Notes on Designing a Minibinder against a Cytochrome C

The target is Cytochrome C from Cellvibrionales, possibly a single domain of the full protein.

Target sequence: MKYIYKLFFWFTLSLPLIDSCYAANINDGKDKAVACAGCHGVNGISRNPMWPNLAGQNSGYLSLQLRNFRDGKRINSIMNTLSKTLTNEDIDNLAAYYSSLR
Starting binder, 80 residues: SRLRRLKRILKEIAKLQQENMEYSAEFQEKMQKLEEEQKKAGKGSPKPEEEIAERFLSLALEYGQRIVENQKKIEKLLES

Modelled complex:
Amino acid sequence: MKYIYKLFFWFTLSLPLIDSCYAANINDGKDKAVACAGCHGVNGISRNPMWPNLAGQNSGYLSLQLRNFRDGKRINSIMNTLSKTLTNEDIDNLAAYYSSLR
Amino acid sequence: SRLRRLKRILKEIAKLQQENMEYSAEFQEKMQKLEEEQKKAGKGSPKPEEEIAERFLSLALEYGQRIVENQKKIEKLLES
Repeated sequence: MKYIYKLFFWFTLSLPLIDSCYAANINDGKDKAVACAGCHGVNGISRNPMWPNLAGQNSGYLSLQLRNFRDGKRINSIMNTLSKTLTNEDIDNLAAYYSSLR
Repeated sequence: SRLRRLKRILKEIAKLQQENMEYSAEFQEKMQKLEEEQKKAGKGSPKPEEEIAERFLSLALEYGQRIVENQKKIEKLLES
């Protein structure tokens, strides 16, 4: 397999052309979602009408709203606080996780 | 019988789901009290914002861990 490294290197050069295409990781999102479960439900179904269901929501919408909460563009003291330390990777992983739920 | 086994599994899942509903209700009540404390604290309170934020996160993690633990038990029952 001495040339397989060069083939993988060639494919990695192609990957930077779609730099924003790193794959969100559902399992990492599930691990990160522990703090979210009390409000949004472990299955993404909230029992409180003040907090939205997240299960099946479009992942792009989830990512955008989490960034808006973190960055102060959308105001809610609880969500602003809980999202404050989330990285973009964390946000995309959470969005992938919740969007995969039904 | 297979039917009897299925009924036992579903009953155990329902019990775990009920526990999670109770945890969620306790958590929501405590979150509401903390929000009320935050509102009363306003600009006239000596409490720092970081202390209140840490209490929200600590509460969310405590109840989130209990709820996720029960969900893992449910998932194991569904695989059995």

Every structure and every effect on binding described here is computed, taken from how a structure prediction model rates the interface; nothing was measured.

Round 1. The mutations are methionine in place of Asn20 and histidine in place of Ser24, both on the binder's first helix. Asn20 has no steady contact with the target, and Ser24 only grazes the target's Gly38. If the binder undergoes both mutations, its complex with the target is predicted to form as readily. The start remains the running best. His24 hydrogen-bonds to the backbone of the target's Gly38 and lies against Gly38 and Arg47, while Met20 merely brushes Val42. These contacts look useful, and they do not explain why nothing is gained.

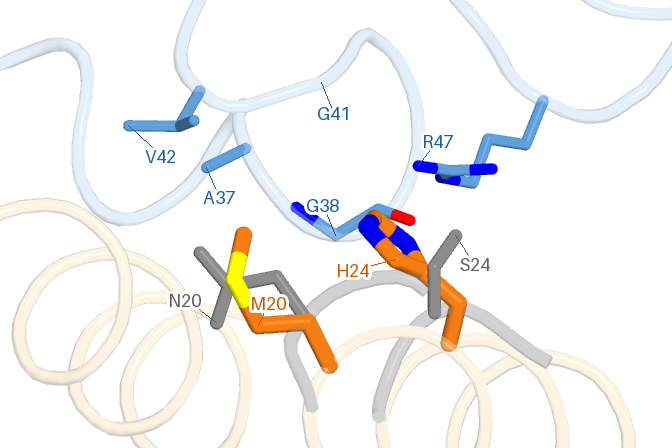
Methionine in place of Asn20 and histidine in place of Ser24, with the old side chains gray, the new ones orange and the target's residues, among them Gly38, Val42 and Arg47, blue. The close-ups each come from a single predicted structure, whose polar contacts are dashed; a bond that most other predictions lack is treated as absent in the text.

Round 2. Alanine replaces Glu35 on the first helix, and valine replaces Gly64 on the second. Glu35 rests on the target's Ile78; Gly64 lies close to Val34 and Ala37, with little real contact. Where these two mutations are made, this binder's predicted affinity slips. The start is kept. The model places neither new side chain with confidence, so the contacts say little. Alanine removes an acid and valine adds bulk at a glycine; either could be the cost, and the pair cannot be separated.

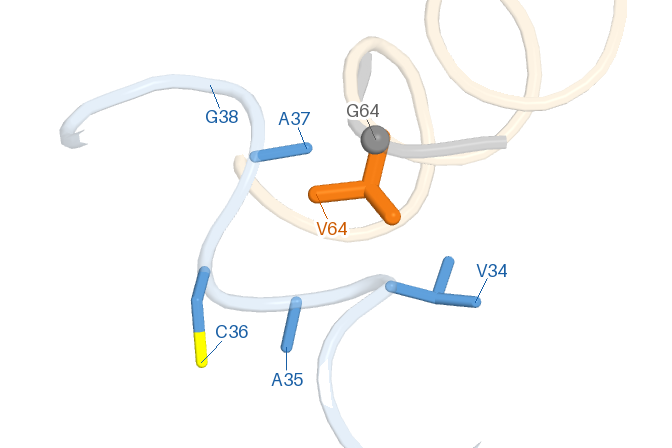
Valine in place of Gly64, laid onto the earlier design's pose, near the target's Val34, Ala37 and Gly38.

Round 3. Methionine replaces Leu57 and serine replaces Leu61, both on the second helix. Leu57 sits on the target's Leu82, and Leu61 on Ala35. The double mutation is likely a wash, by the model's estimate, and the start stays the running best. Met57 keeps the contact with Leu82, and Met31 of the binder now reaches Leu82 as well. Ser61 has no steady contact. Perhaps the extra greasy contact at Leu82 makes up for the one lost at Ala35.

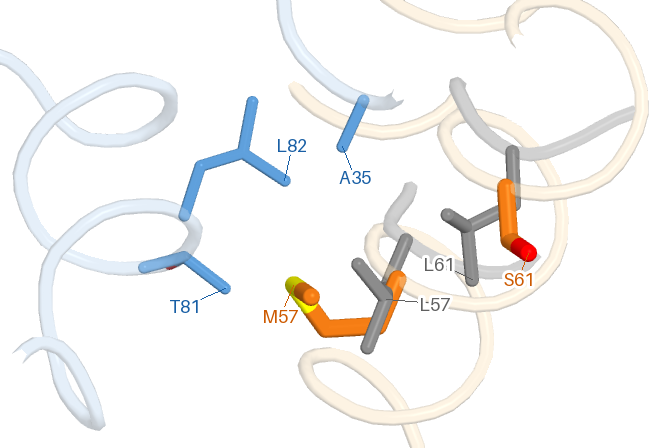
Methionine in place of Leu57 and serine in place of Leu61, near the target's Ala35, Thr81 and Leu82.

Round 4. A single mutation: aspartate in place of Glu35, the first-helix residue that lies against the target's Ile78. If the binder undergoes it, its complex with the target is predicted to form far more readily. This design becomes the running best. Asp35 still touches Ile78 and now also hydrogen-bonds to the target's Ser77. Elsewhere, Gln28 gains a hydrogen bond to the backbone of Gly38 and a contact with Cys39, and Met21 settles on Arg47. The likely reason is that the shorter acid keeps its charge but pairs better with a polar serine.

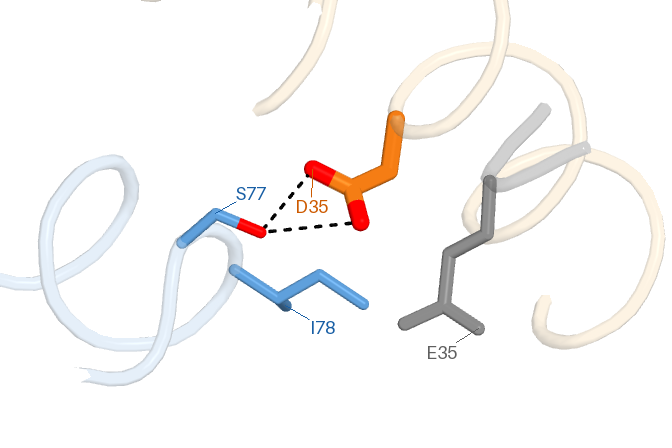
Aspartate in place of Glu35, near the target's Ser77 and Ile78.

Round 5. Asparagine replaces Phe27 on the first helix, and valine replaces Leu61 on the second. Phe27 covers the target's Gly38 and Cys39; Leu61 rests on Ala35. Where both mutations are made, this binder's predicted affinity climbs, and the pair is carried forward. Asn27 keeps only Gly38, and Val61 only grazes Ala35. Gln28, however, now hydrogen-bonds to the backbone of Cys39 and lies against Asn48, and Gln32 reaches Trp51. A smaller side chain at 27 may leave more room for Gln28, though the two mutations were not tested apart here.

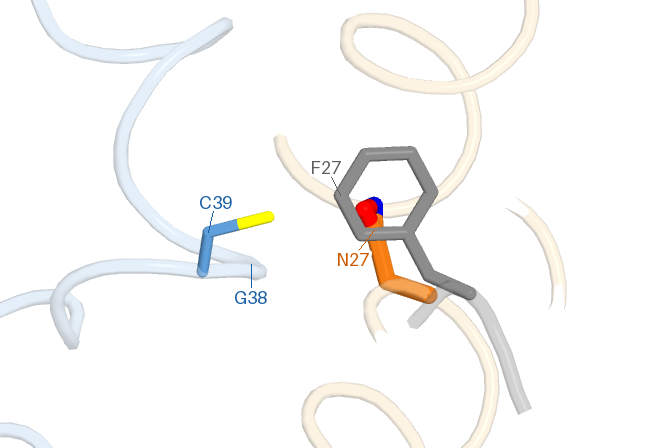
Asparagine in place of Phe27, near the target's Gly38 and Cys39.

Round 6. Leucine replaces Gln28 on the first helix. Gln28 hydrogen-bonds to the target's Asn48 and to the backbone of Cys39, and it also lies against Cys39, Asn48 and Trp51. This mutation is likely a setback, the model suggests, so the running best is unchanged. Leu28 keeps only Trp51, and the neighboring Asn27 and Gln32 lose their contacts with Gly38 and Trp51. The probable reason is plain: leucine cannot form side-chain hydrogen bonds.

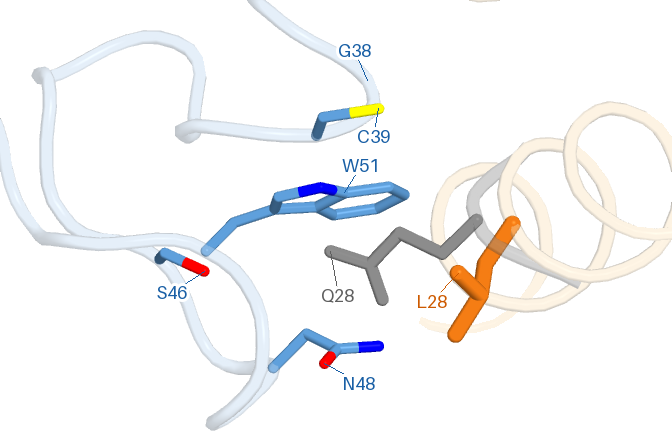
Leucine in place of Gln28, near the target's Gly38, Cys39, Asn48 and Trp51.

Round 7. On the second helix, arginine replaces Ile52 and leucine replaces Val68. Ile52 only skims the target's Thr81, while Val68 sits on Val34. If the binder undergoes both mutations, its complex with the target is predicted to form less readily. The running best stays. Arg52 touches Thr81 no better than isoleucine did, Leu68 loses most of its hold on Val34, and Met31 lets go of Leu82. The weaker greasy contacts fit the result, but either mutation could be responsible.

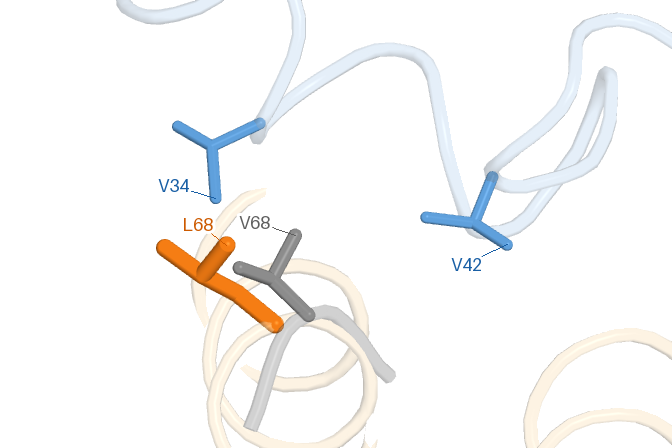
Leucine in place of Val68, near the target's Val34 and Val42.

Round 8. Tyrosine goes in twice, in place of Asp35 on the first helix and Ile67 on the second. Asp35 hydrogen-bonds to the target's Ser77 and touches Ile78; Ile67 nestles against Ala37 and Val42. Where both mutations are made, this binder's predicted affinity slips a long way, and the running best is kept. Neither tyrosine is placed with confidence. Losing the acid and fitting in two large rings are both plausible costs, and this round cannot tell them apart.

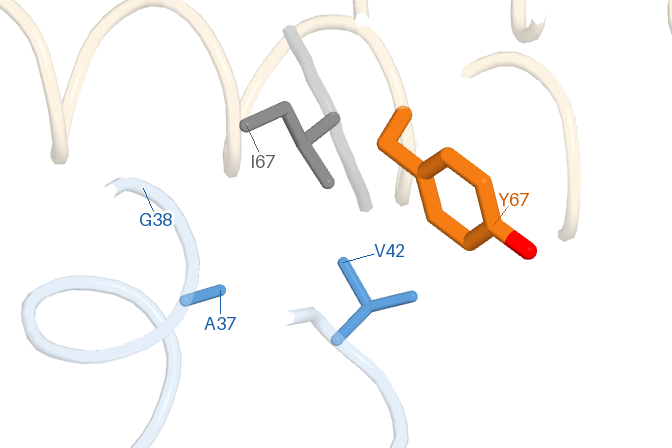
Tyrosine in place of Ile67, near the target's Ala37, Gly38 and Val42.

Round 9. Tyrosine replaces Lys39, a first-helix residue that just grazes the target's Ser77. This mutation is likely a setback, according to the prediction, and the running best does not change. Tyr39 has no steady contact with the target. So slight a loss hardly accounts for the drop, and the contacts offer no better explanation.

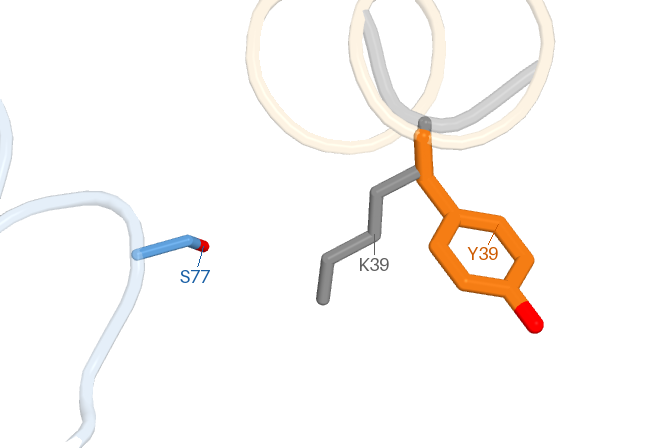
Tyrosine in place of Lys39, near the target's Ser77.

Round 10. Methionine replaces Phe56 and arginine replaces Leu57, side by side on the second helix. Phe56 covers the target's Ile78, Thr81 and Leu82; Leu57 only brushes Ala35 and Leu82. If the binder undergoes both mutations, its complex with the target is predicted to form more readily, and this design becomes the running best. Met56 keeps Ile78 and Thr81. Arg57 hydrogen-bonds to the backbone of Thr81 and lies along Leu82 and Thr85, and Gln38 gains a hydrogen bond to Thr81. Arginine's length and polarity probably help, although methionine's share is unknown.

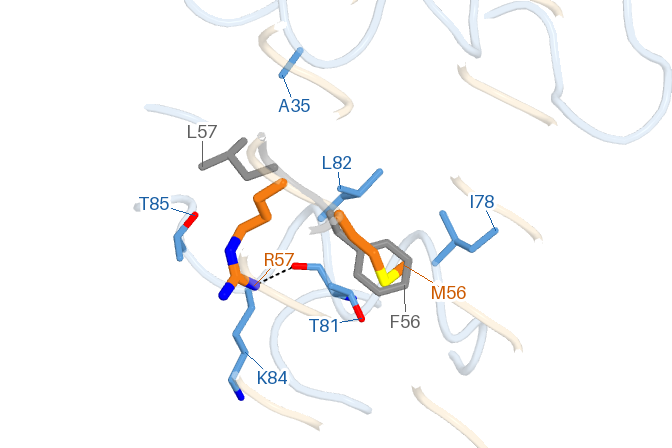
Methionine in place of Phe56 and arginine in place of Leu57, near the target's Ile78, Thr81, Leu82 and Thr85.

Round 11. On the first helix, alanine replaces Lys15 and leucine replaces Met31. Lys15 has no steady contact with the target; Met31 rests on Ile78 and Leu82. Where these mutations are made, this binder's affinity is preserved, as far as the model can tell. The running best stays. Ala15 touches nothing steadily, and Leu31 only skims Cys39, Ile78 and Leu82. Both side chains at 31 are greasy and similar in size, which may be why the swap costs so little.

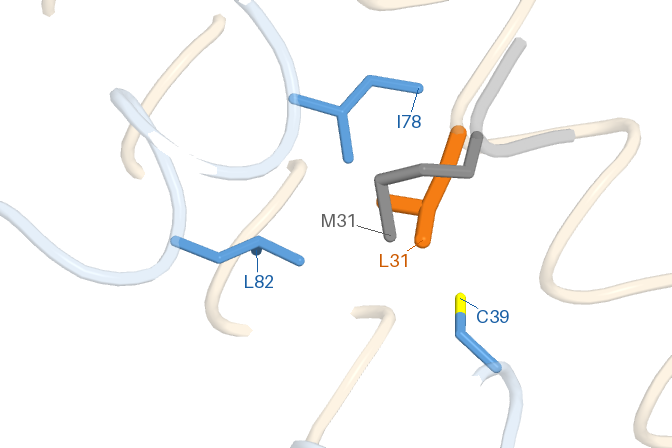
Leucine in place of Met31, near the target's Cys39, Ile78 and Leu82.

Round 12. Lysine replaces Gln32 on the first helix, and methionine replaces Ile67 on the second. Gln32 lies against the target's Trp51; Ile67 touches Ala37 and Val42. The pair is likely a wash, on the model's reckoning, and the running best is kept. Lys32 loses Trp51, while Met67 holds Ala37 and Val42 and adds Gly38. Methionine is also greasy and unbranched, so it probably suits the same small surface.

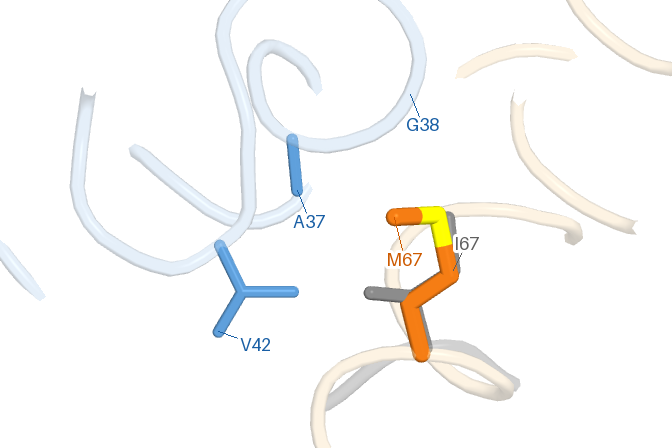
Methionine in place of Ile67, near the target's Ala37, Gly38 and Val42.

Round 13. Methionine replaces Gln28 and threonine replaces Gln38, both on the first helix. Gln28 hydrogen-bonds to the target's Asn48 and to the backbone of Gly38, and touches Cys39, Asn48 and Trp51; Gln38 hydrogen-bonds to Thr81. If the binder undergoes both mutations, its complex with the target is predicted to form less readily. The running best stands. Met28 still covers Asn48 and Trp51, but the hydrogen bonds at both positions are gone, which is the likely reason.

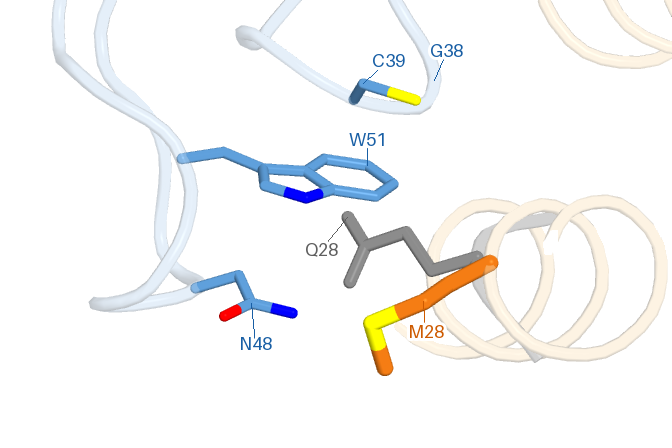
Methionine in place of Gln28, near the target's Gly38, Cys39, Asn48 and Trp51.

Round 14. Phenylalanine replaces Asn27 on the first helix, and threonine replaces Arg57 on the second. Asn27 skims the target's Gly38 and Cys39; Arg57 hydrogen-bonds to the backbone of Thr81 and lies on Leu82 and Thr85. Where both mutations are made, this binder's predicted affinity slips, and the running best is kept. Phe27 covers Gly38 and Cys39 more fully, yet Thr57 only grazes Leu82. Threonine is probably too short to replace arginine's contacts, though the phenylalanine may share the blame.

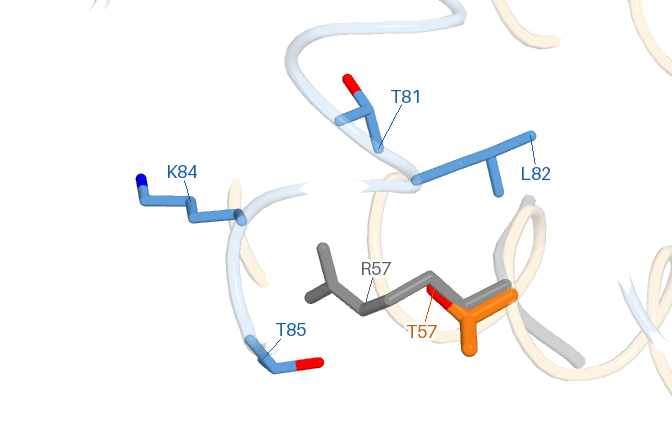
Threonine in place of Arg57, near the target's Thr81, Leu82 and Thr85.

Round 15. Lysine replaces Gln32, this time alone. Gln32 lies against the target's Trp51. The mutation is likely a wash, the model indicates, and the running best is unchanged. Lys32 has no steady contact, so the touch on Trp51 seems to contribute little from this position.

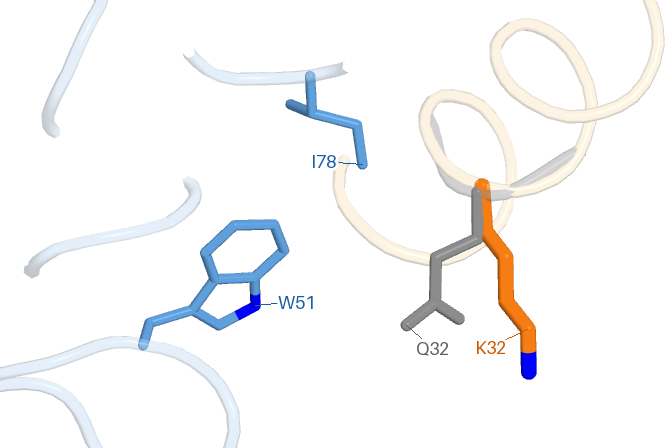
Lysine in place of Gln32, near the target's Trp51 and Ile78.

Round 16. Arginine replaces Gln38 on the first helix, and leucine replaces Val61 on the second. Gln38 hydrogen-bonds to the target's Thr81; Val61 grazes Val34 and Ala35. If the binder undergoes both mutations, its complex with the target is predicted to form as readily. The running best stays. Arg38 keeps the hydrogen bond to Thr81, which may be why the swap is tolerated. Leu61 sits more firmly on Val34 and Ala35, while Gln28 loses its contact with Asn48.

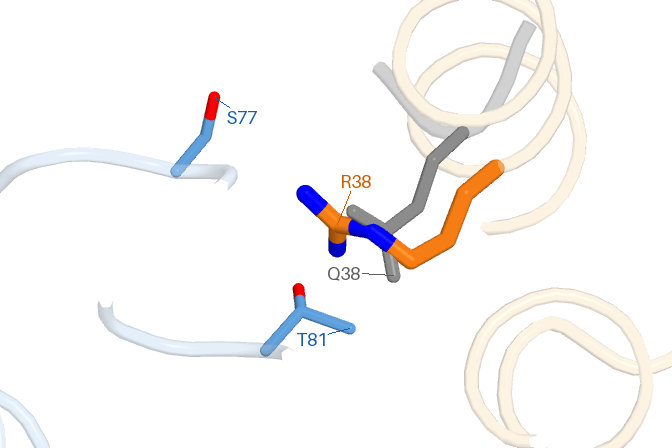
Arginine in place of Gln38, near the target's Ser77 and Thr81.

Round 17. Leucine replaces Val61 by itself. Val61 grazes the target's Val34 and Ala35. Where this mutation is made, this binder's affinity is preserved in the prediction, and the running best is kept. Leu61 sits on Val34. Both side chains are greasy and differ little in size, so a small effect is unsurprising.

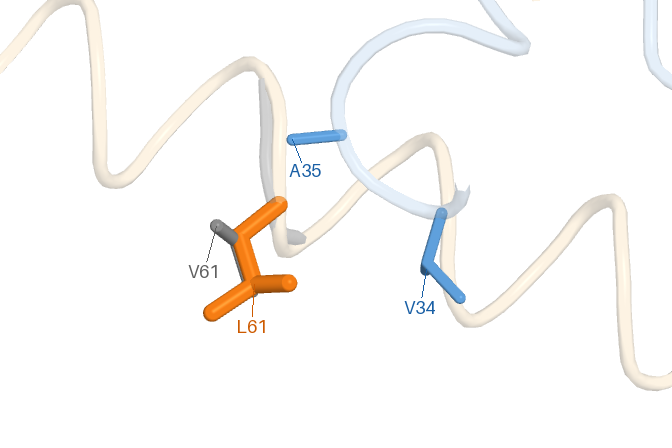
Leucine in place of Val61, near the target's Val34 and Ala35.

Round 18. On the second helix, histidine replaces Ala53 and tryptophan replaces Ile67. Ala53 skims the target's Thr81; Ile67 rests on Ala37 and Val42. The pair is likely a setback, and a large one in the model's view, so the running best stays. His53 now sits on Thr81, and Trp67 touches Gly41 and Val42 but loses Ala37. Gln28 also loses its hydrogen bond to the backbone of Gly38. Tryptophan's bulk may push the helix out of place, but histidine's part is not isolated.

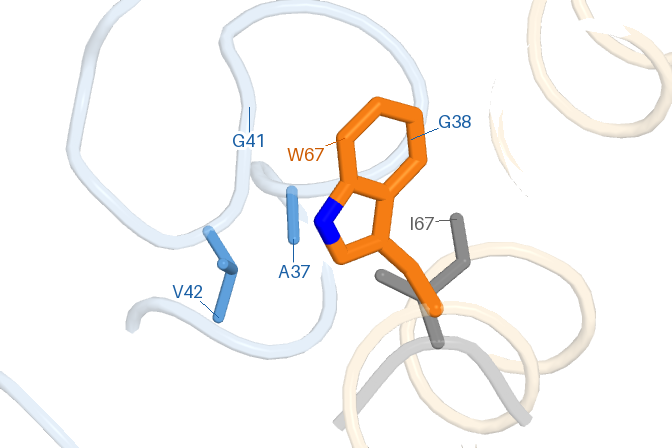
Tryptophan in place of Ile67, near the target's Ala37, Gly38, Gly41 and Val42.

Round 19. Glutamate replaces Leu10, near the start of the first helix, where it has no steady contact with the target. If the binder undergoes this mutation, its complex with the target is predicted to form as readily, and the running best stands. Glu10 touches nothing steadily either, which fits a position outside the interface.

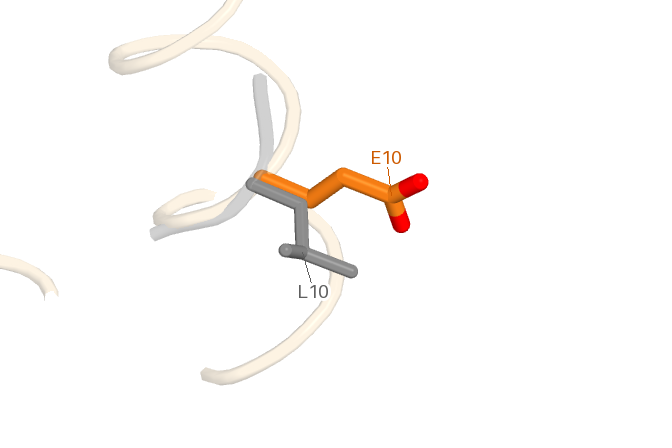
Glutamate in place of Leu10, with no target residue close enough to be drawn.

The overall best is therefore the design from Round 10, predicted to bind far better than the start. It carries Asn27, Asp35, Met56, Arg57 and Val61.

Final binder: SRLRRLKRILKEIAKLQQENMEYSAENQEKMQKLDEEQKKAGKGSPKPEEEIAERMRSLAVEYGQRIVENQKKIEKLLES

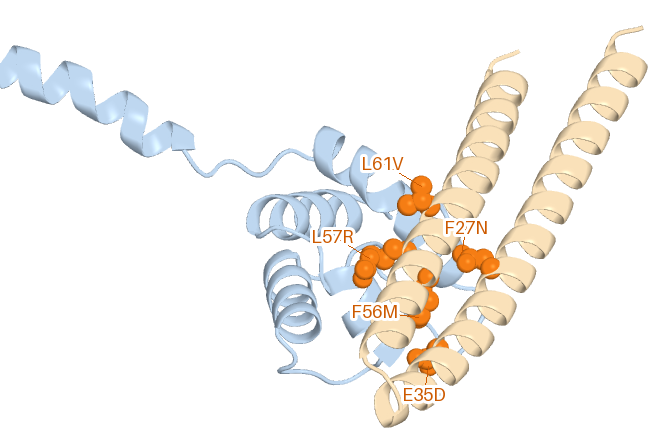
The whole final complex, with the target pale blue, the binder pale orange and the side chains that differ from the start shown as orange spheres.

What this target wants from a binder

The predictions favor a first helix that brings precise polar groups. Position 35 wants a short acid: aspartate, beside the target's Ser77, gives the clearest single gain. Position 28 wants glutamine, which can bond to Asn48 and to the backbone near Gly38 and Cys39; leucine alone is worse there. Position 38 seems to want a side chain that can bond to Thr81, and glutamine or arginine will do.

On the second helix, arginine at 57 looks valuable for reaching the backbone of Thr81, though it was only ever changed along with another residue. Position 67 wants a slim greasy side chain, isoleucine or methionine, against Ala37 and Val42. Valine at 68, on Val34, is best left alone, with the same caution about paired mutations.

Avoid trading the hydrogen-bonding residues for greasy ones, and be wary of large rings at 67, which appear only in pairs that fare far worse. Keep Lys39 too, even though its contacts do not show why. Positions 32 and 61 are forgiving, so they are reasonable places to adjust other properties.